Mutational analysis of a minibinder against an Acetobacterium DUF2922 protein

A phenylalanine, set in a loop between an isoleucine and a threonine, is the most distinctive residue of the site considered here. The target is a DUF2922 domain-containing protein from Acetobacterium, possibly a single domain of it, and the site comprises this loop, the helix before it, and a nearby strand with its following loop. The binder has 81 residues in three helices.

Target sequence: MAEFKLAMVFKNAVDKNVSMTIPDVKPTVTQAEAVALMDTILTTGIFTPNNIAMVSKVDCKMVETTTSDFYNVP

Starting binder: SNRVRKEIKRAAKELKKLFKTIEKKLKGAKGAKGFLKHIKDGLKKVKRLVKIAKKGKMLYKVARFLNLSVKVLNMIISLLN

Predicted complex (target, then binder):
Amino acid sequence: MAEFKLAMVFKNAVDKNVSMTIPDVKPTVTQAEAVALMDTILTTGIFTPNNIAMVSKVDCKMVETTTSDFYNVP
Amino acid sequence: SNRVRKEIKRAAKELKKLFKTIEKKLKGAKGAKGFLKHIKDGLKKVKRLVKIAKKGKMLYKVARFLNLSVKVLNMIISLLN
């Protein structure tokens, strides 16, 4: 079973990288949609991790994770 | 009117708290369980506040924050599986 996450990295006002990840995104998420979300997060300013404003985009990746179950208690 | 302003301030404080919870899940969420529910709950509360703000002539700054919050939450929801 494959799971997708959208891993975003921003730069904050003190020049530190801040990672924000959306779990369980559609595998069909496009670059345009992801970048638009990042831009909107920056322009709206509604997220300020550690009470420090984010000021620019650094990185945006779709991350696929696959987990194989070898044993589970019945 | 004064009663409405008090309700808006109280609800805005609760909304900030909810957004901080969402922010924490985005930074260090190890489990996605309930993430969609938290986002939907936040959106529901913001939409209620927008309706109240329109009737109560809320301060421009608060109304703008609410509208921008709706925009971001809708965008996140549209990406979720």

All structures and outcomes are computational, with a model's prediction rather than an experiment behind each verdict.

At the start, the binder's first helix covers the target's Phe47 with Phe19, Ile22, Glu23 and Leu26. Its third helix runs along the target's helix from Glu33 to Thr44, and its C-terminus forms backbone hydrogen bonds with the target's Asp24 and Lys26. Each round makes one mutation in the parent, the best binder so far, and is judged against it.

With p.Ser69Ala, the complex is likely no different from that of the parent. Serine and alanine at this third-helix position both only graze the target's Ile46, so the hydroxyl appears to contribute little here. The binder's Val72 gains a contact with the target's Phe47, without evident benefit.

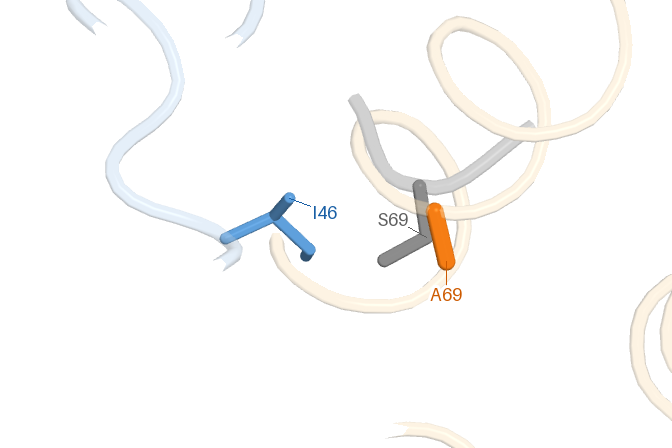
The p.Ser69Ala mutation beside target Ile46, with the old side chain in gray, the new one in orange and target residues in blue. Dashes in these pictures mark polar contacts in a single prediction; the text counts only contacts that most of the models share.

The calculations indicate that p.Lys20Arg is neutral toward complex formation. From the first helix, lysine donates hydrogen bonds to the target's Asn51 and to the backbone of its Thr48. Arginine keeps the charge and the bond to Asn51, and the missing backbone bond seems to cost little.

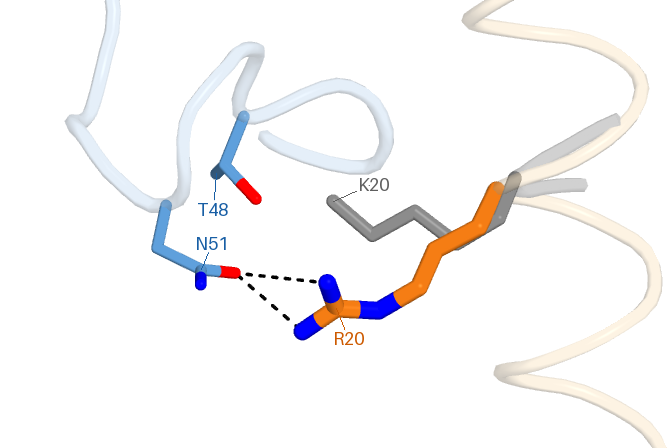
The p.Lys20Arg mutation with target Thr48 and Asn51.

In a word, the prediction for p.Asn81Arg is neutral. The terminal asparagine rests against the target's Asp24 and Lys26, whereas arginine rests against Lys26 alone. Both form the main-chain hydrogen bond with Asp24, which needs no particular side-chain group and may explain the tolerance.

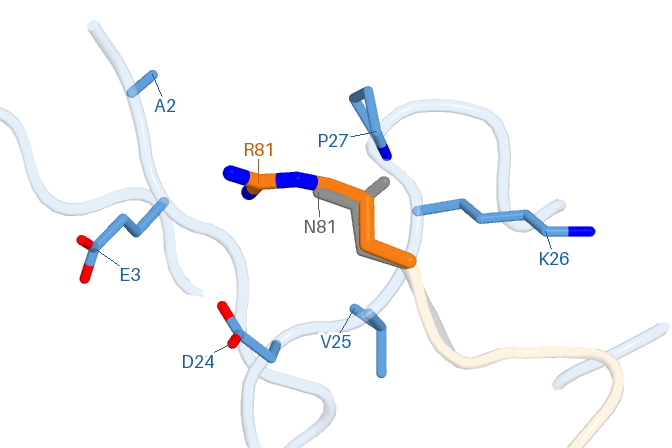
The p.Asn81Arg mutation with target residues including Asp24, Val25 and Lys26.

The binder bearing p.Lys27Asn is likely to bind about as tightly as the parent. In the loop after the first helix, lysine lies against the target's Pro49, while the shorter asparagine hydrogen-bonds to the backbone of the target's Ser19. One peripheral interaction apparently substitutes for another. Binder Val72 again reaches target Phe47.

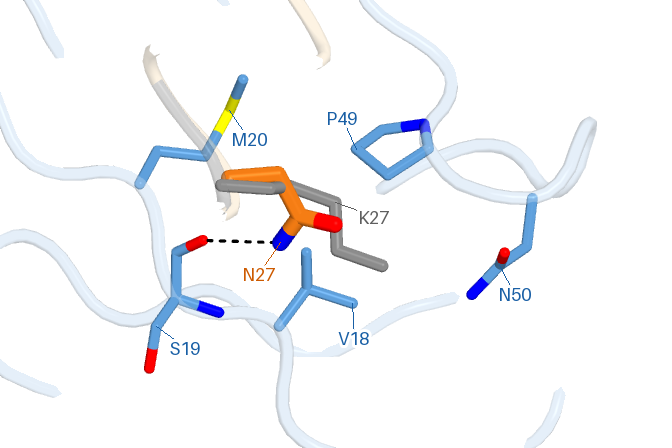
The p.Lys27Asn mutation with target residues including Ser19 and Pro49.

By calculation, p.Ser69Thr neither favors nor disfavors the complex. Threonine adds a methyl group but, like serine, only brushes the target's Ile46, so the extra bulk finds little to cover. Elsewhere, binder Asn81 loses its packing against target Lys26.

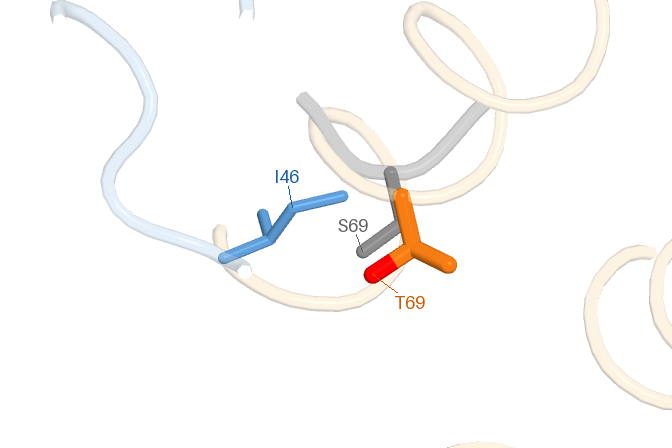
The p.Ser69Thr mutation beside target Ile46.

The predicted effect of p.Lys20Tyr is best summed up as neutral. Tyrosine gives up the lysine's hydrogen bonds to target Thr48 and Asn51 and finds no lasting contact of its own. Together with the arginine result, this suggests that these polar bonds add little, perhaps because water satisfies the same groups equally well.

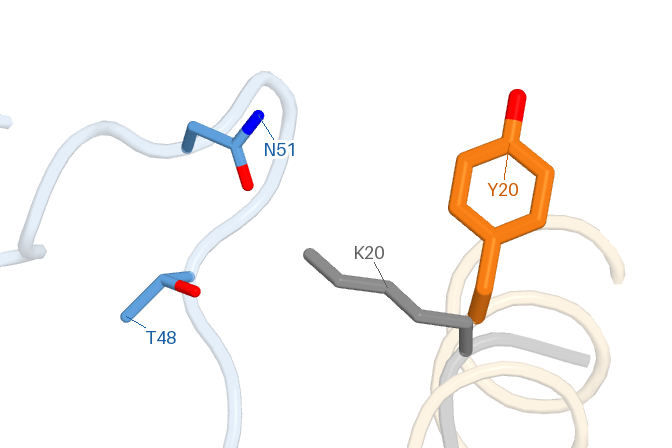
The p.Lys20Tyr mutation with target Thr48 and Asn51.

A complex carrying p.Ser78Asn is likely as tight as the parent's. Near the end of the third helix, either residue hydrogen-bonds to the target's Lys26 through its own backbone, so exchanging small polar side chains leaves the interaction intact.

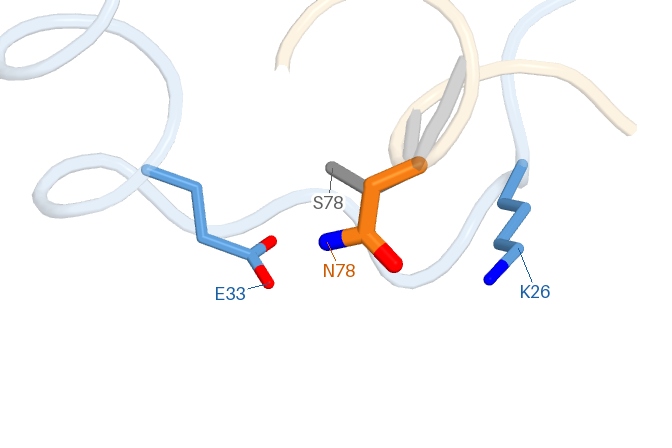
The p.Ser78Asn mutation with target Lys26 and Glu33.

The calculations indicate that p.Gly31Asp favors complex formation, and this binder becomes the parent. Neither residue, in the loop before the second helix, holds a steady contact with the target. Binder Val72 gains target Phe47, but it also does so in neutral rounds, so the contacts do not explain the improvement. Aspartate may restrain a loop that glycine leaves flexible.

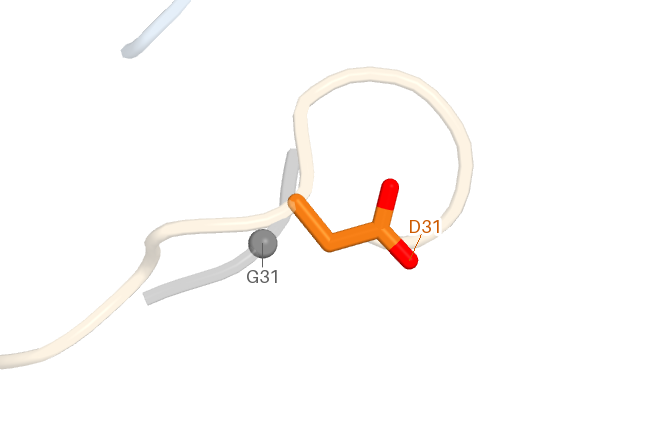
The p.Gly31Asp mutation, with no target residue near enough to draw.

For p.Phe19Ala, the one-word prediction is worse. The phenylalanine ring extends from the first helix onto the target's Ile46 and Phe47, which alanine scarcely reaches. The likely cost is the loss of nonpolar cover over these hydrophobic loop residues.

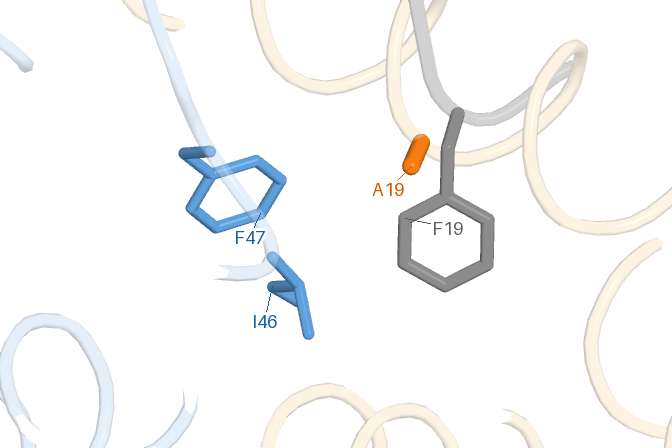
The p.Phe19Ala mutation with target Ile46 and Phe47.

The complex with p.Val72Glu is likely far looser than with the parent. Valine sits in the middle of the third helix against the target's Thr44, Ile46 and Phe47. With glutamate, no reliable binding arrangement emerges, so its contacts cannot be described. Burying a carboxylate among largely nonpolar groups would be costly and is a plausible cause.

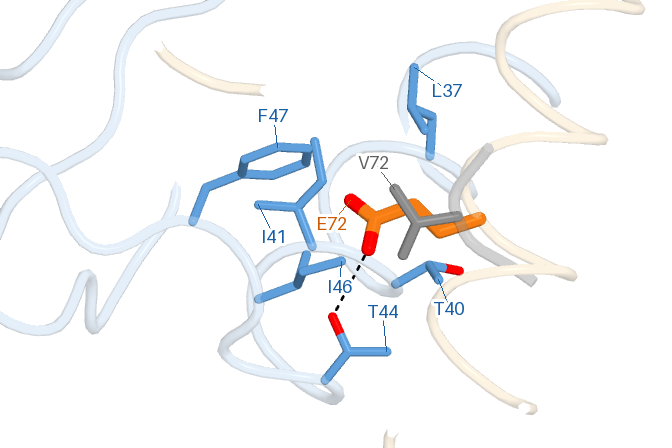
The p.Val72Glu mutation with target residues including Thr44, Ile46 and Phe47.

According to the calculations, p.Met75Gln favors the complex, and it joins Asp31 in the new parent. Methionine, one turn further along the third helix, lies against the target's Ala36, Leu37 and Thr40. Glutamine lets go of Ala36 but keeps the other contacts and adds a hydrogen bond to Thr40. An amide of similar length probably suits a surface that mixes a hydroxyl with nonpolar groups. The gain comes although binder Lys20 loses its bond to the backbone of target Thr48.

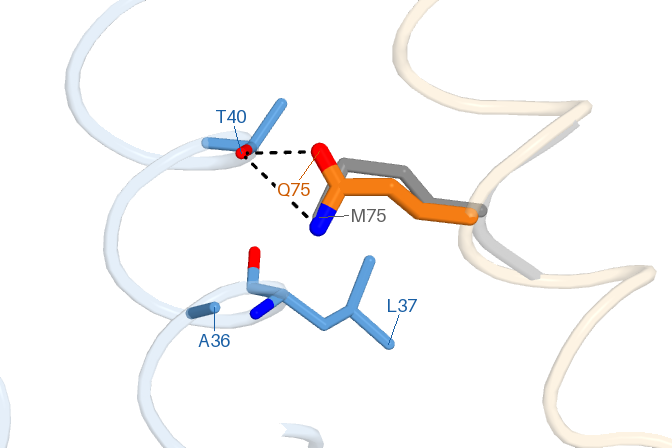
The p.Met75Gln mutation with target Ala36, Leu37 and Thr40.

Put in a word, p.Leu68Asn is predicted to be worse. Both residues contact the target's Thr44 from the third helix, so no lost partner accounts for the result. Asparagine offers less nonpolar surface and is a poorer helix former than leucine, and either property could matter. An amide near a threonine is thus no guarantee of improvement.

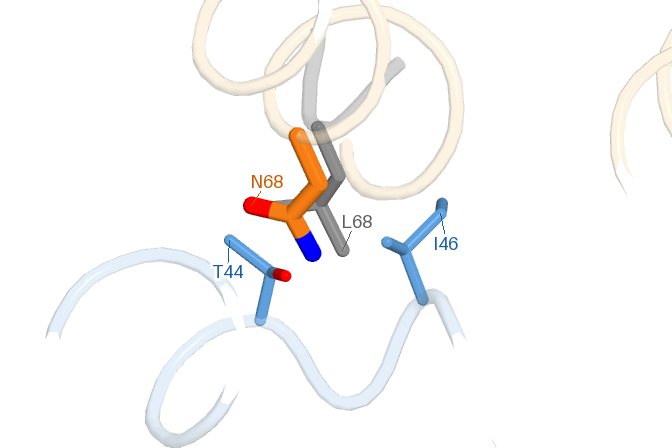
The p.Leu68Asn mutation with target Thr44 and Ile46.

The binder bearing p.Ile52Leu likely forms a much looser complex than the parent. This second-helix position has no stable contact with the target before or after, which leaves the large effect unexplained. Moving the side-chain branch may disturb the binder's own packing.

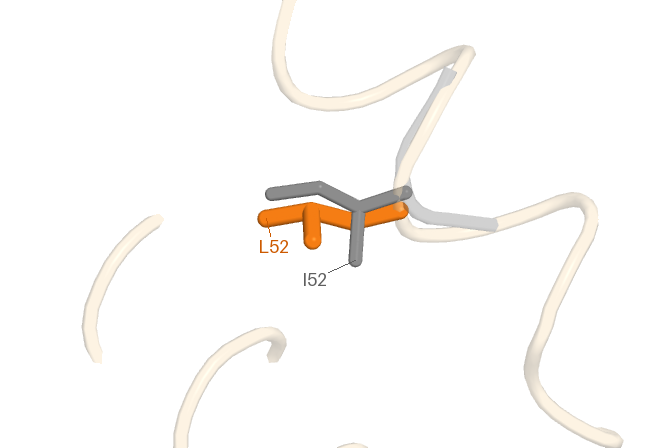
The p.Ile52Leu mutation, with the old binder laid onto the new pose and no target residue near enough to draw.

The calculations indicate that p.Lys54Glu disfavors complex formation. Also in the second helix, neither residue engages the target. The binder is rich in lysine and the target carries a net negative charge, so the reversal might weaken long-range attraction, although the favorable aspartate at position 31 shows that net charge cannot be the whole account.

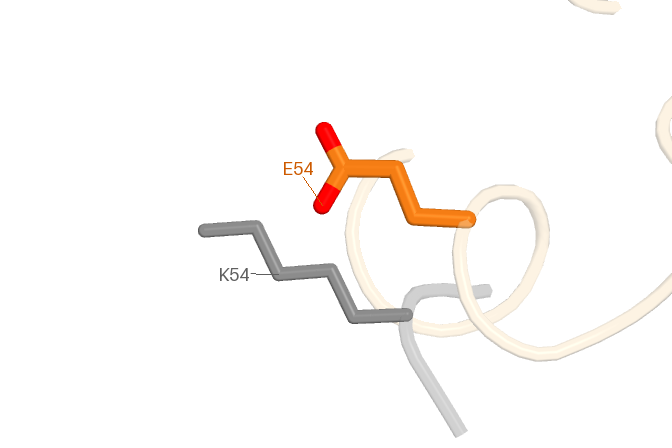
The p.Lys54Glu mutation, with no target residue near enough to draw.

The prediction for p.Asn81Pro is, in short, far worse. In the parent, asparagine lies against target Asp24, Val25 and Lys26 and shares a main-chain hydrogen bond with Asp24. Proline retains only the Lys26 contact. It has no backbone amide hydrogen to donate, which probably explains why it loses a bond that arginine preserves. Binder Leu80 picks up target Val25, but binder Glu23 and Leu79 lose their packing on target Thr48 and Glu33, respectively.

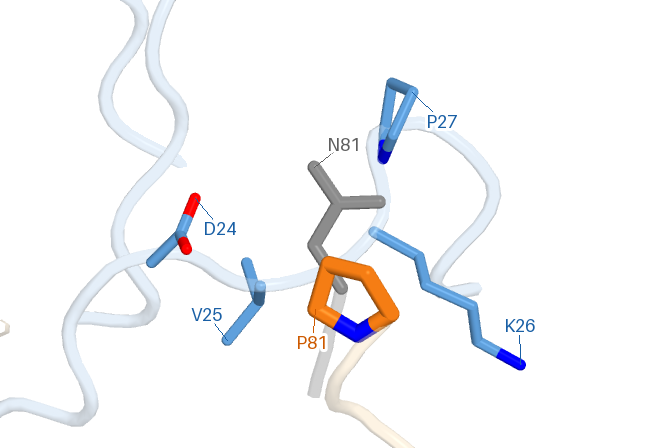
The p.Asn81Pro mutation with target Asp24, Val25, Lys26 and Pro27.

When p.Ser69Ala is made again, now alongside Asp31 and Gln75, the complex is likely looser than the parent's. Both residues still only skim target Ile46, and binder Ala29 gains a contact with target Pro23. Nothing in these contacts explains the decline, but a mutation that is neutral in one background evidently need not be so in another.

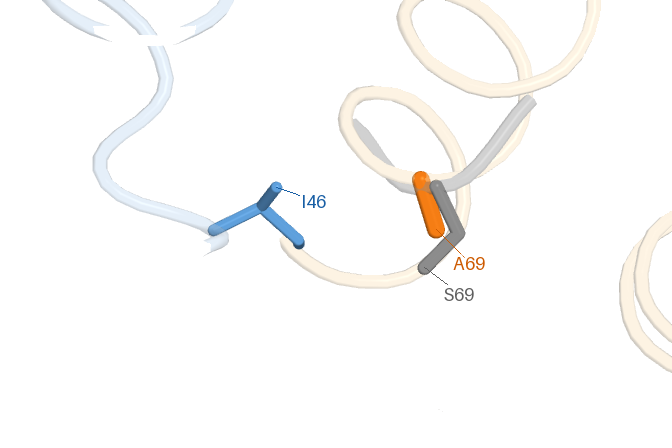
The repeated p.Ser69Ala mutation beside target Ile46.

By calculation, p.Gly42Leu disfavors the complex. Neither residue makes a persistent target contact from the second helix. Binder Lys20 regains its bond to the backbone of target Thr48, while binder Asn81 loses its packing on target Lys26. These distant changes offer no clear cause, though leucine may crowd a space that suits glycine.

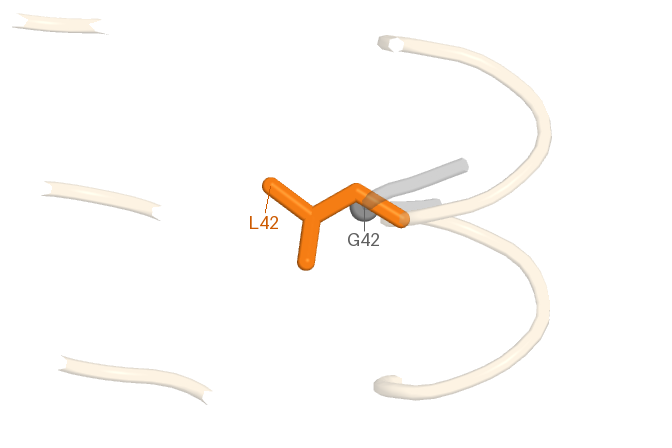
The p.Gly42Leu mutation, with no target residue near enough to draw.

Summed up briefly, p.Leu49Lys is predicted to be far better, and it is carried into the parent. Neither residue at this second-helix position makes steady contact with the target, yet the binder shifts its pose. In the first helix, Phe19 leaves target Ile46, Ile22 and Glu23 leave target Phe47, and Leu26 gains target Pro23. In the second, Phe35 gains target Met20 and Thr21. The benefit probably comes from this rearrangement, although the contacts do not reveal how lysine brings it about.

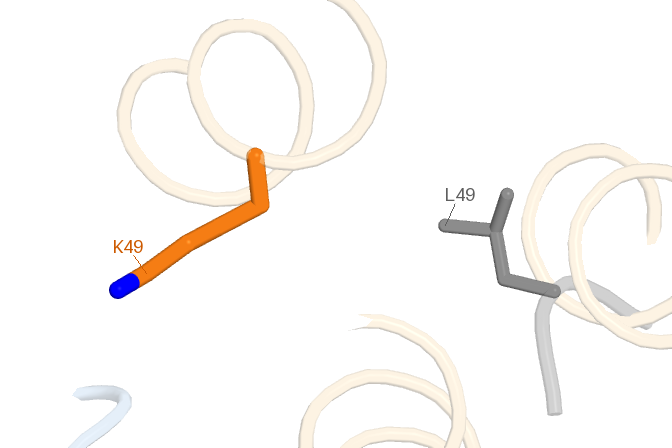
The p.Leu49Lys mutation, with the old binder laid onto the new pose and no target residue near enough to draw.

With the reversion p.Asp31Gly, the complex is likely no different from the parent's, so aspartate stays. In the shifted pose Asp31 forms a salt bridge with the target's Lys5, whereas glycine only grazes the target's Pro23. The salt bridge appears dispensable, and the earlier advantage of aspartate may belong to the earlier pose.

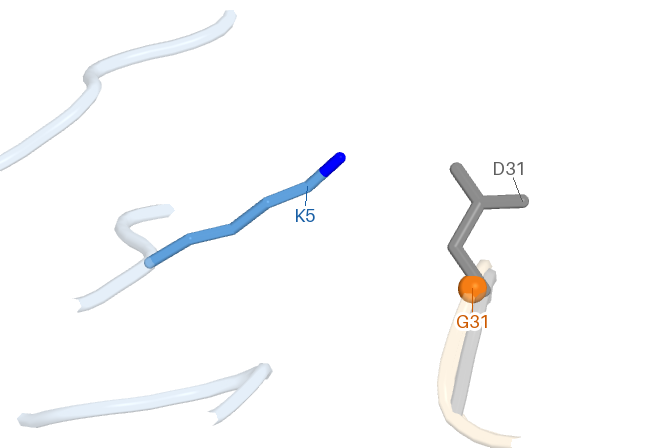
The p.Asp31Gly mutation with target Lys5.

The best design overall carries p.Gly31Asp, p.Leu49Lys and p.Met75Gln. It is predicted to bind far better than the starting binder, and its interface is modelled with confidence.

Final binder: SNRVRKEIKRAAKELKKLFKTIEKKLKGAKDAKGFLKHIKDGLKKVKRKVKIAKKGKMLYKVARFLNLSVKVLNQIISLLN

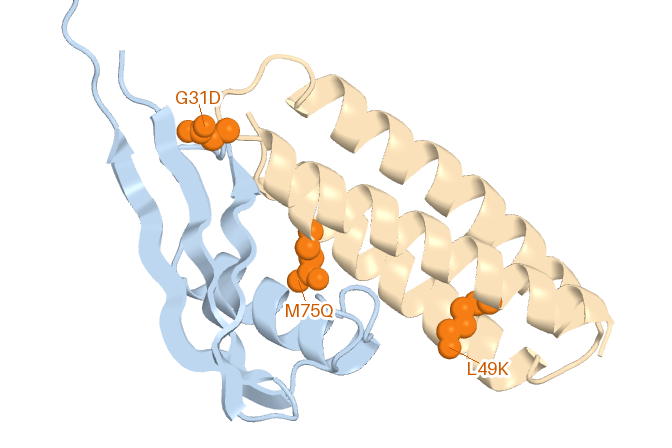
The final complex, with the target in pale blue, the binder in pale orange and the side chains that differ from the start as orange spheres.

The predictions favor nonpolar cover for the target's Ile46 and Phe47. Binder Phe19 helps provide it in the early pose, while in the final one His38 and Ile39 from the second helix join Ile76 on Phe47, and Lys45, Phe65 and Val72 meet Ile46. The binder's aromatic Phe35 spans the target strand from Met20 to Pro23. Of these final contacts, only position 72 is tested by mutation, and that before the shift.

Along the target's helix, the predictions favor a compact hydrophobic residue at binder position 72, leucine over asparagine at 68, and a glutamine at 75 that both packs against and hydrogen-bonds to target Thr40. At the C-terminus they favor a backbone free to pair with target Asp24 and Lys26, with some latitude in the side chains at 78 and 81. Binder positions 20 and 27 also appear tolerant.

The changes they disfavor most are a negative charge at binder position 72, proline at 81 and leucine at 52, with smaller penalties including leucine at 42 and glutamate at 54. They strongly favor lysine over leucine at 49, so second-helix residues that make no steady contact with the target deserve as much care as the interface itself.